# Nanobody substitutions at a mixed polar and hydrophobic site on a UPF0102 protein

This site on the UPF0102 protein XU08_C0002G0095, from Katanobacteria, poses a problem of mixed chemistry. Basic, hydrophobic and neutral polar side chains lie together across a helix, a strand and nearby loops. A binder must cover the nonpolar surface while compensating the polar groups it removes from water.

Target sequence: MDIGSYGENLARKFLEKKGFKLIEKNFKTPRWGEIDLVMRDGDTLVFVEVKTRSGSAAMLYGGPLGSINYHKMKSIQRAAQFFISSKNLNQEAARLDAVSIIVPDTGEPEIEHFPSISKL

Starting nanobody: QVQLVESGGGLVQAGGSLRLSCAASGFTFSIKMMGWYRQAPGKQRELVAAIFSDGDSGYADFVKGRFTISRGNAKNTVYLQMNSLSVEDTAVYYCATLIWDADTNLLRRYWGQGTQVTVSS

Computed backbone of the complex, before any changes:
Amino acid sequence: MDIGSYGENLARKFLEKKGFKLIEKNFKTPRWGEIDLVMRDGDTLVFVEVKTRSGSAAMLYGGPLGSINYHKMKSIQRAAQFFISSKNLNQEAARLDAVSIIVPDTGEPEIEHFPSISKL
Amino acid sequence: QVQLVESGGGLVQAGGSLRLSCAASGFTFSIKMMGWYRQAPGKQRELVAAIFSDGDSGYADFVKGRFTISRGNAKNTVYLQMNSLSVEDTAVYYCATLIWDADTNLLRRYWGQGTQVTVSS
Repeated sequence: MDIGSYGENLARKFLEKKGFKLIEKNFKTPRWGEIDLVMRDGDTLVFVEVKTRSGSAAMLYGGPLGSINYHKMKSIQRAAQFFISSKNLNQEAARLDAVSIIVPDTGEPEIEHFPSISKL
Repeated sequence: QVQLVESGGGLVQAGGSLRLSCAASGFTFSIKMMGWYRQAPGKQRELVAAIFSDGDSGYADFVKGRFTISRGNAKNTVYLQMNSLSVEDTAVYYCATLIWDADTNLLRRYWGQGTQVTVSS
């Protein structure tokens, strides 16, 4: 299992413990990349970007999420809108969240959830 | 009031082409994502193509390069050019948009009335 897939599984389980329900993972879009996790928090549809880094890589980059530039954020937003459009979902509360995972060389992963990093 | 009016459907022989149009009013068309959907008898409505305000677009896998979505923002109209049609493309075609209501924080989908496309073999 690569570090990204490992991190996505950790993020999913972490959010499930918070009461989120998994709708879909790794939703592919034609042009806007892949949505890591689609979850439901109560009545709200939550699109989750998972940022997984090793302890060594985390020391080379900025804070827990690193940088999510304008173009990446736009792609995530378009992927989310495409998801809603591709499903029979007529009326949705929706938001974009992020989860940061730092996997150390030894010890437990560090997981942090950042709700509402963007509206759609 | 949001209104979407599809036109351009009809009967066409397999291998033929049709161009669908959707005239939109009651919202700021130039900034909204638009989509084309279809519903064949006995099936659920499914996305065919979507287009963002800047022309960036995506297609369902079954389209396989045969259809092209486009928009004329000055005319508040979205188009679907359908080529190499087959019997499996027979359906009612709808245009739609998602409109976000900041007060309720909800995305709502609005539909047109649909236009019938029938492909004969």

All structures and binding effects described here come from computation rather than experiment. Numbering is sequential along each chain and follows no antibody scheme. Each round alters the baseline, the best nanobody so far.

## 1. Gly58Met, Leu98Val, Arg109Ser

Predicted affinity falls sharply with Gly58Met, Leu98Val and Arg109Ser, and no reliable complex emerges. In the starting binder, CDR3 Leu98 rests on target Ile84, while Arg109 hydrogen-bonds to the target backbone at Ile84, Leu89 and Asn90. Shorter side chains may lose that reach, and methionine at CDR2 position 58 may crowd target Pro30, Trp32 and Phe82.

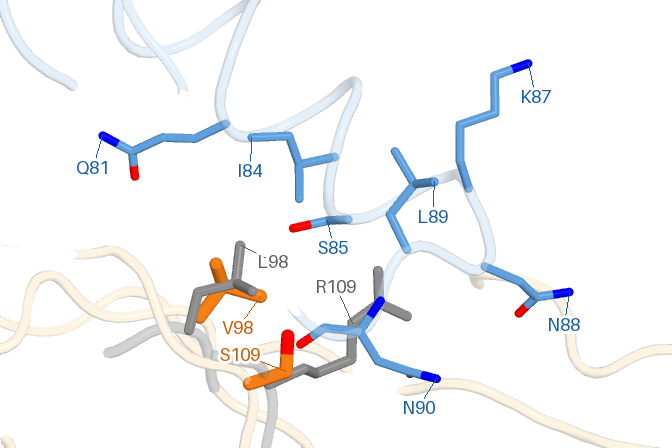
Arg109Ser and Leu98Val are overlaid on the earlier pose near target Ile84, Leu89 and Asn90, with old side chains gray, new ones orange and target residues blue. Here and below, any dashes link polar atoms that lie close in one sampled model; only those that persist from model to model count as bonds in the text.

## 2. Trp100Ile, Leu107Val, Arg109Leu

Trp100Ile, Leu107Val and Arg109Leu, all in CDR3, raise predicted affinity and enter the baseline. Ile100 contacts target Leu120, whereas tryptophan has no steady partner. Val107 keeps the backbone pairing with target Glu92, extends it to Gln91 and packs against Ile84. Leu109 trades arginine's hydrogen bonds to target Ile84 and Leu89 for packing against Ser85 and Asn88, and binder Trp111 gains a bond to that asparagine. A closer aliphatic fit is plausible, though no single substitution can be credited.

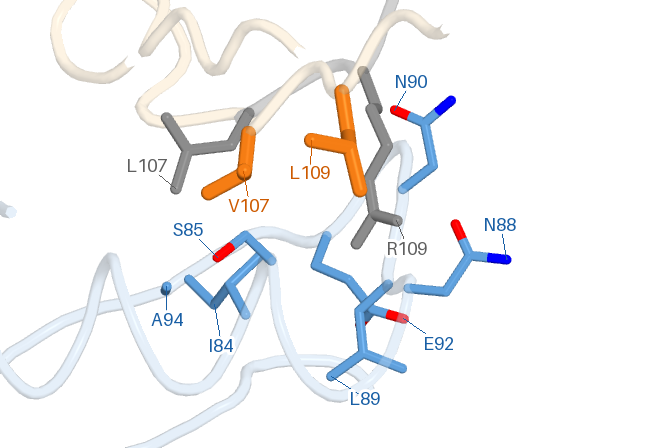
Arg109Leu and Leu107Val appear with target Ile84, Ser85, Asn88 and Glu92.

## 3. Ser57Gly, Leu106Lys, Arg108Gly

The variant with Ser57Gly, Leu106Lys and Arg108Gly is far inferior by the score. Position 57 loses its backbone bond to target Arg31, while contacts at 106 and 108 change little. Elsewhere, binder Tyr37, Leu98 and Leu109 lose interactions with target Ile84 or Ser85, although binder Asn105 gains backbone pairing with target Ala94. The added glycines may loosen the loops.

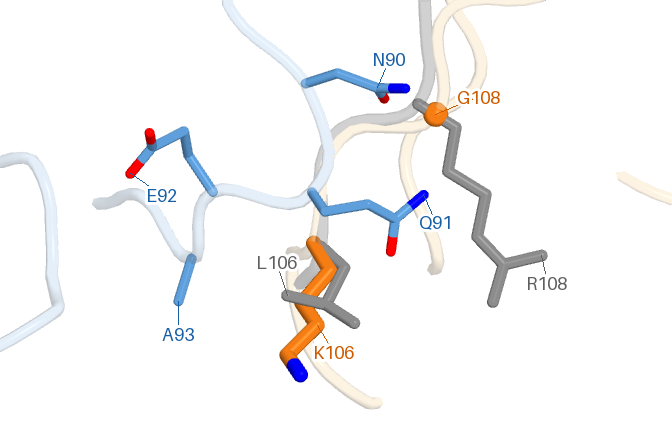
Leu106Lys and Arg108Gly are shown beside target Asn90 through Ala93.

## 4. Phe52Gly, Ile100Thr, Asn105Gly

Phe52Gly, Ile100Thr and Asn105Gly lower predicted affinity steeply, leaving the binder's placement uncertain. In the baseline, CDR2 Phe52 lies against target Trp32, Arg78 and Gln81, while binder Ile100 and Asn105 meet target Leu120 and Lys119, respectively. Removing the aromatic ring probably leaves a cavity, but its effect is not isolated.

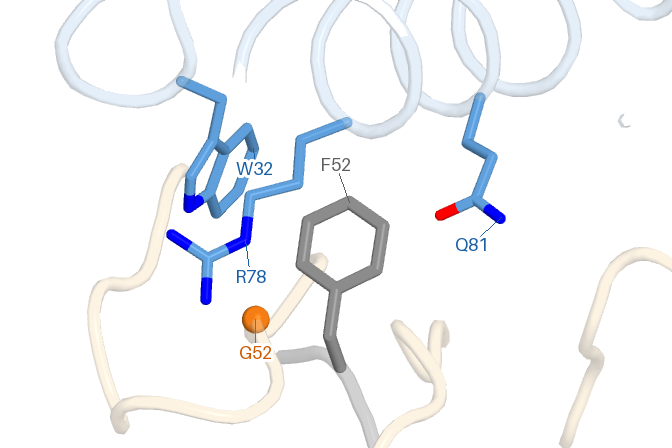
Phe52Gly is shown among target Trp32, Arg78 and Gln81.

## 5. Leu98His, Ile100Leu

With Leu98His and Ile100Leu, predicted affinity falls. Position 98 exchanges packing against target Gln81 and Ile84 for contact and a hydrogen bond with Ser85, and Leu100 only grazes target Leu120. Binder Leu109 also loses packing, and Trp111 its bond to target Asn88. The new polar bond apparently does not repay the lost nonpolar fit.

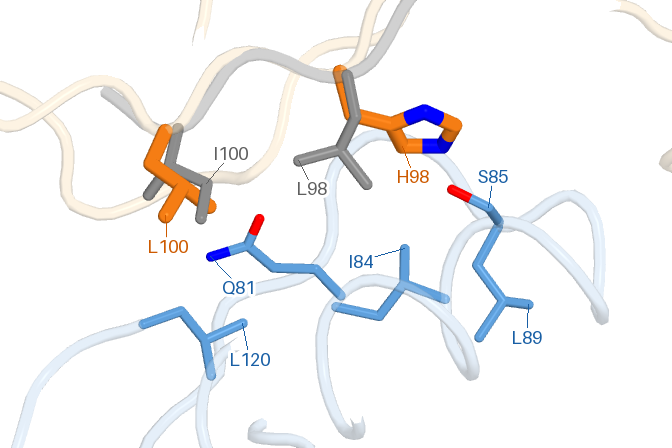
Leu98His and Ile100Leu appear with target Gln81, Ile84, Ser85 and Leu120.

## 6. Phe52Ile, Leu98Asn, Leu106Gly

Combining Phe52Ile, Leu98Asn and Leu106Gly gives a much inferior score and no dependable binding geometry. Each removes hydrophobic bulk from the interface: Phe52 faces target Trp32, Leu98 target Ile84, and Leu106 target Glu92 and Ala93. Isoleucine, though nonpolar, may be a poor replacement for a flat ring.

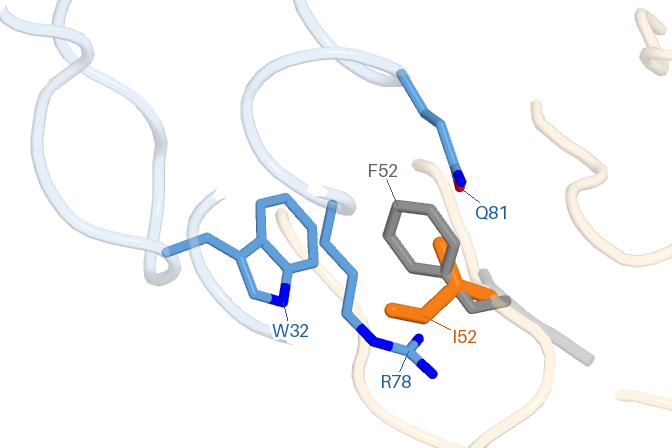
Phe52Ile is superimposed on the earlier pose beside target Trp32, Arg78 and Gln81.

## 7. Thr28Ile, Ser57Ala, Asn105Gly, Leu109Arg

Thr28Ile, Ser57Ala, Asn105Gly and Leu109Arg leave predicted affinity essentially unchanged, so the round 2 baseline stands. Gly105 pairs with the backbone of target Ala94, Arg109 shifts packing to target Leu89 and Asn90, and Ala57 loses the bond to target Arg31. Position 28 stays off the interface. Gains elsewhere, such as binder Lys32 bonding to target Leu120, seem to balance losses such as binder Leu98 leaving target Ile84.

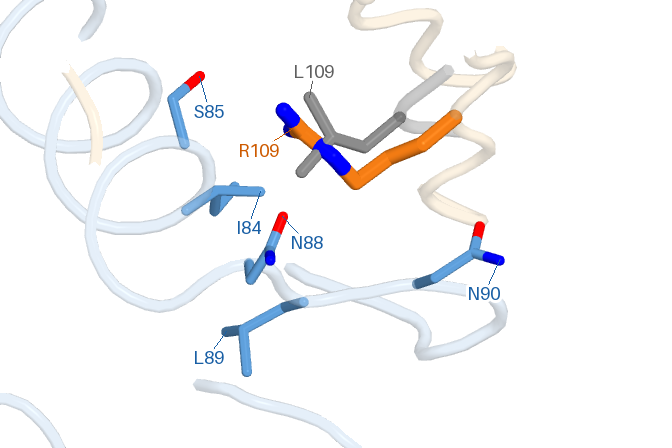
Leu109Arg is drawn with target Ser85, Asn88, Leu89 and Asn90.

## 8. Phe52Gln, Asp56Trp, Leu98Gln, Leu109Asn

A large fall in predicted affinity follows Phe52Gln, Asp56Trp, Leu98Gln and Leu109Asn, and the complex cannot be modelled with confidence. Baseline Asp56 forms a salt bridge with target Arg31 and a hydrogen bond with Trp32. Tryptophan removes that negative charge, while the other substitutions turn hydrophobic packing residues into amides, which are costlier to bury. Either change could contribute.

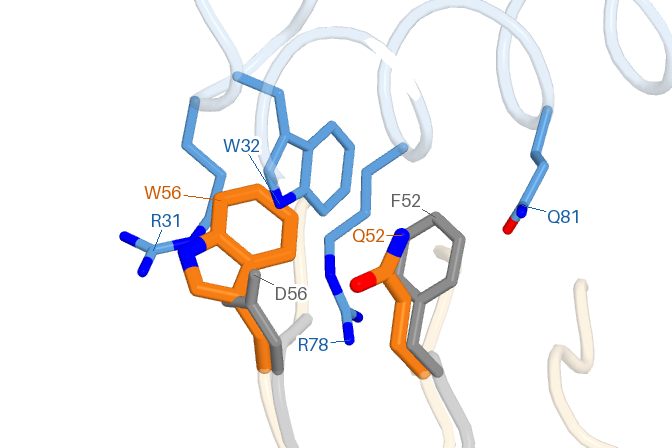
Asp56Trp and Phe52Gln are overlaid on the earlier pose with target Arg31, Trp32, Arg78 and Gln81.

## 9. Asp56Gly, Gly58Ala, Ile100Trp, Thr104Gly

Asp56Gly, Gly58Ala, Ile100Trp and Thr104Gly together are far inferior by the score and yield no trustworthy pose. The binder gives up the carboxylate facing target Arg31 and the isoleucine against target Leu120. These losses are plausible causes, since binder Gly58 and Thr104 make little or no contact, although even alanine might crowd position 58.

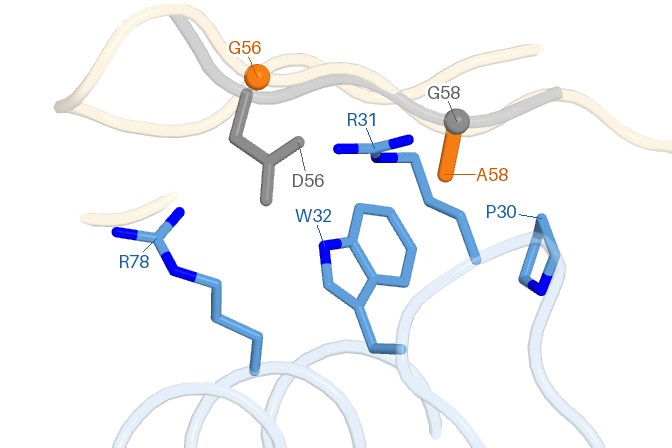
Asp56Gly and Gly58Ala are placed on the earlier pose near target Pro30, Arg31, Trp32 and Arg78.

## 10. Val107Gln, Arg108Gln

Predicted affinity falls with Val107Gln and Arg108Gln. Gln107 retains valine's contacts and also reaches target Leu120, while Gln108 settles against target Gln91, so the local contacts do not explain the result. The cost may lie elsewhere: binder Tyr37 loses its bond to target Ser85, and Leu98 its packing against target Ile84.

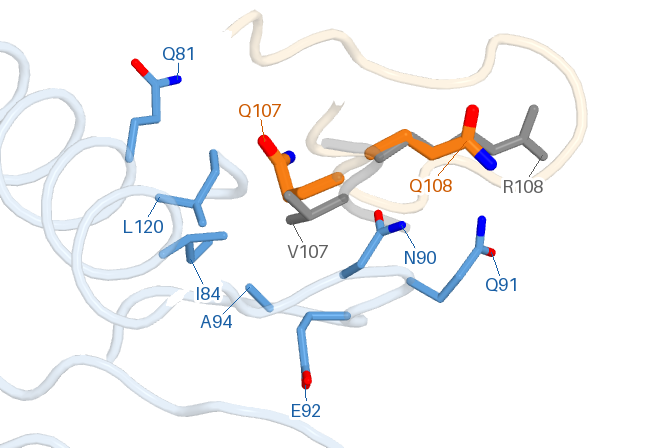
Val107Gln and Arg108Gln appear with target Ile84, Gln91, Glu92 and Leu120.

## 11. Lys32Ser, Asp54Trp, Val107Gln

Lys32Ser, Asp54Trp and Val107Gln cut predicted affinity severely, with no well-defined complex. Baseline Asp54 forms a salt bridge with target Arg78, whereas CDR1 Lys32 merely brushes target Gln81. Replacing the acid with a bulky neutral ring is a likely liability, though Val107Gln may contribute too.

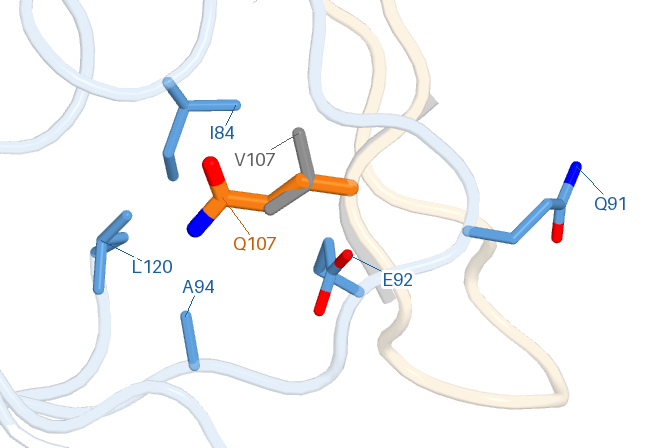
Val107Gln is superimposed on the earlier pose beside target Ile84, Gln91 and Glu92.

## 12. Phe52Ile, Tyr59Leu, Leu106Thr, Val107Lys

By the score, the combination of Phe52Ile, Tyr59Leu, Leu106Thr and Val107Lys is greatly inferior, and its orientation is unresolved. The ring facing target Trp32 is again removed, and a charge replaces the valine against target Ile84. Both could disrupt packing, as could shortening binder Leu106. Binder Tyr59 has only marginal contact with target Pro30 to lose.

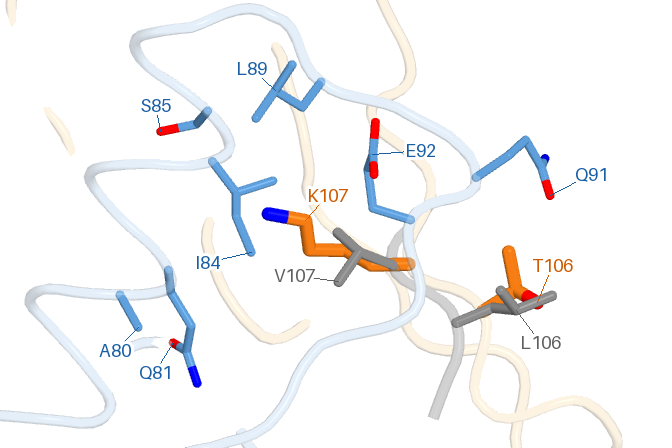
Val107Lys and Leu106Thr are overlaid on the earlier pose near target Ile84, Gln91 and Glu92.

## 13. Thr28Ile, Ser57Ala

Thr28Ile and Ser57Ala are superior by the score and join the baseline. Their own contacts do not explain this: CDR1 position 28 has no steady partner, and position 57 loses its bond to target Arg31. The binder may reseat, since framework Arg45 gains a backbone bond to target Asn88 and framework Leu47 packs against target Ser85 and Ser86, while binder Leu106, Leu109 and Trp111 lose contacts. The comparison with round 7 suggests that Asn105Gly and Leu109Arg, as a pair, offset the benefit there.

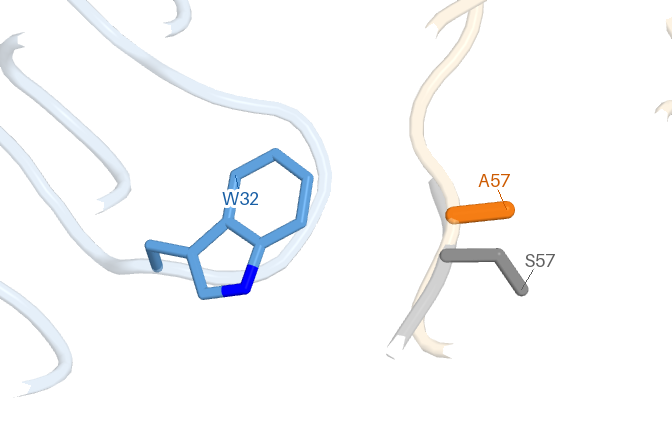
Ser57Ala is shown beside target Trp32.

## 14. Ile31Lys, Lys32Tyr, Asp101Asn, Asn105Gly

Predicted affinity rises with Ile31Lys, Lys32Tyr, Asp101Asn and Asn105Gly, and all are carried forward. Binder positions 31, 32 and 101 make no steady contact before or after, position 105 keeps the baseline's backbone pairing with target Ala94, and Leu109 loses packing against target Asn90. The contacts therefore leave the gain unexplained, though an effect on loop conformation is possible.

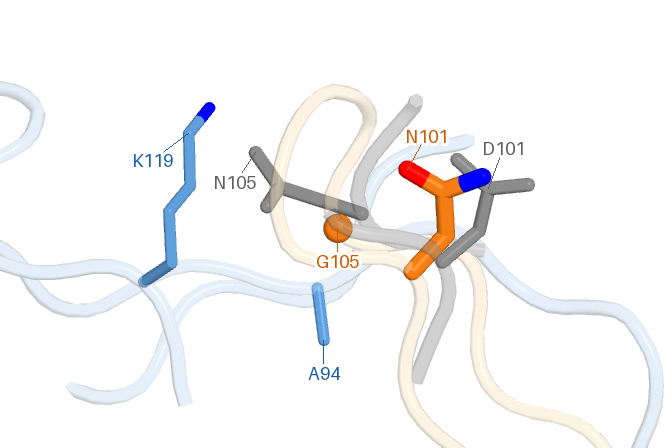
Asn105Gly and Asp101Asn are drawn with target Ala94 and Lys119.

## 15. Asp56Leu, Thr104Tyr, Gly105Tyr, Val107Arg

Asp56Leu, Thr104Tyr, Gly105Tyr and Val107Arg send predicted affinity far below the baseline, and no credible complex results. Leucine cannot reproduce the salt bridges from Asp56 to target Arg31 and Arg78. The larger CDR3 side chains may also obstruct backbone pairing with target Gln91, Glu92 and Ala94.

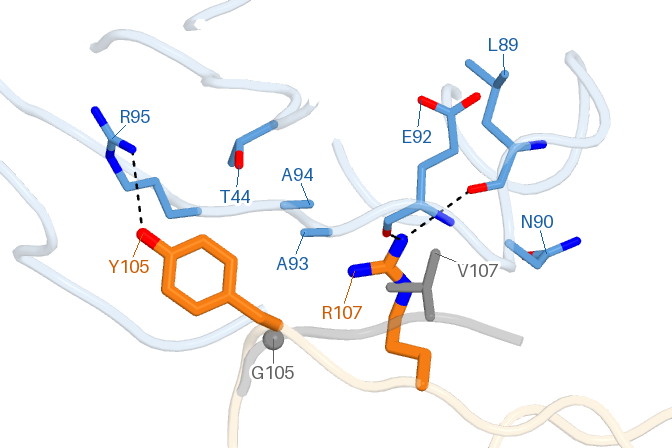
Val107Arg and Gly105Tyr appear near target Glu92, Ala93, Ala94 and Arg95.

## The final design and what the predictions favor

The round 14 design is the best overall, with a confidently modelled interface and predicted affinity far above the start. It carries Thr28Ile, Ile31Lys, Lys32Tyr, Ser57Ala, Trp100Ile, Asp101Asn, Asn105Gly, Leu107Val and Arg109Leu.

Final nanobody: QVQLVESGGGLVQAGGSLRLSCAASGFIFSKYMMGWYRQAPGKQRELVAAIFSDGDAGYADFVKGRFTISRGNAKNTVYLQMNSLSVEDTAVYYCATLIINADTGLVRLYWGQGTQVTVSS

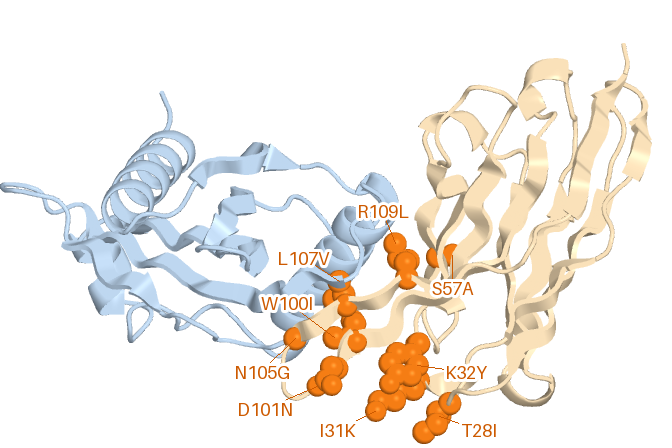
The final complex shows the target in pale blue and the binder in pale orange, with side chains that differ from the start as orange spheres.

In CDR2, the predictions favor an aromatic ring accompanied by acids. Phe52 covers target Trp32, Arg78 and Gln81, while Asp54 and Asp56 complement the target's basic Arg31, Lys74 and Arg78. Framework Tyr37, Arg45 and Leu47 support the interface around target Phe82 to Asn88, though they are never varied.

In CDR3, the predictions favor aliphatic side chains: Leu98, Ile100 and Val107 across target Gln81, Ile84 and Leu120, and Leu109 against target Asn88. Binder positions 105 and 107 also pair with the target strand through their backbones, with Leu106 packed alongside.

The changes to avoid appear to be removing the CDR2 ring or acids, enlarging Gly58, and putting polar or charged side chains at binder positions 98 and 107. Because every round combines substitutions, these position-specific preferences remain inferences.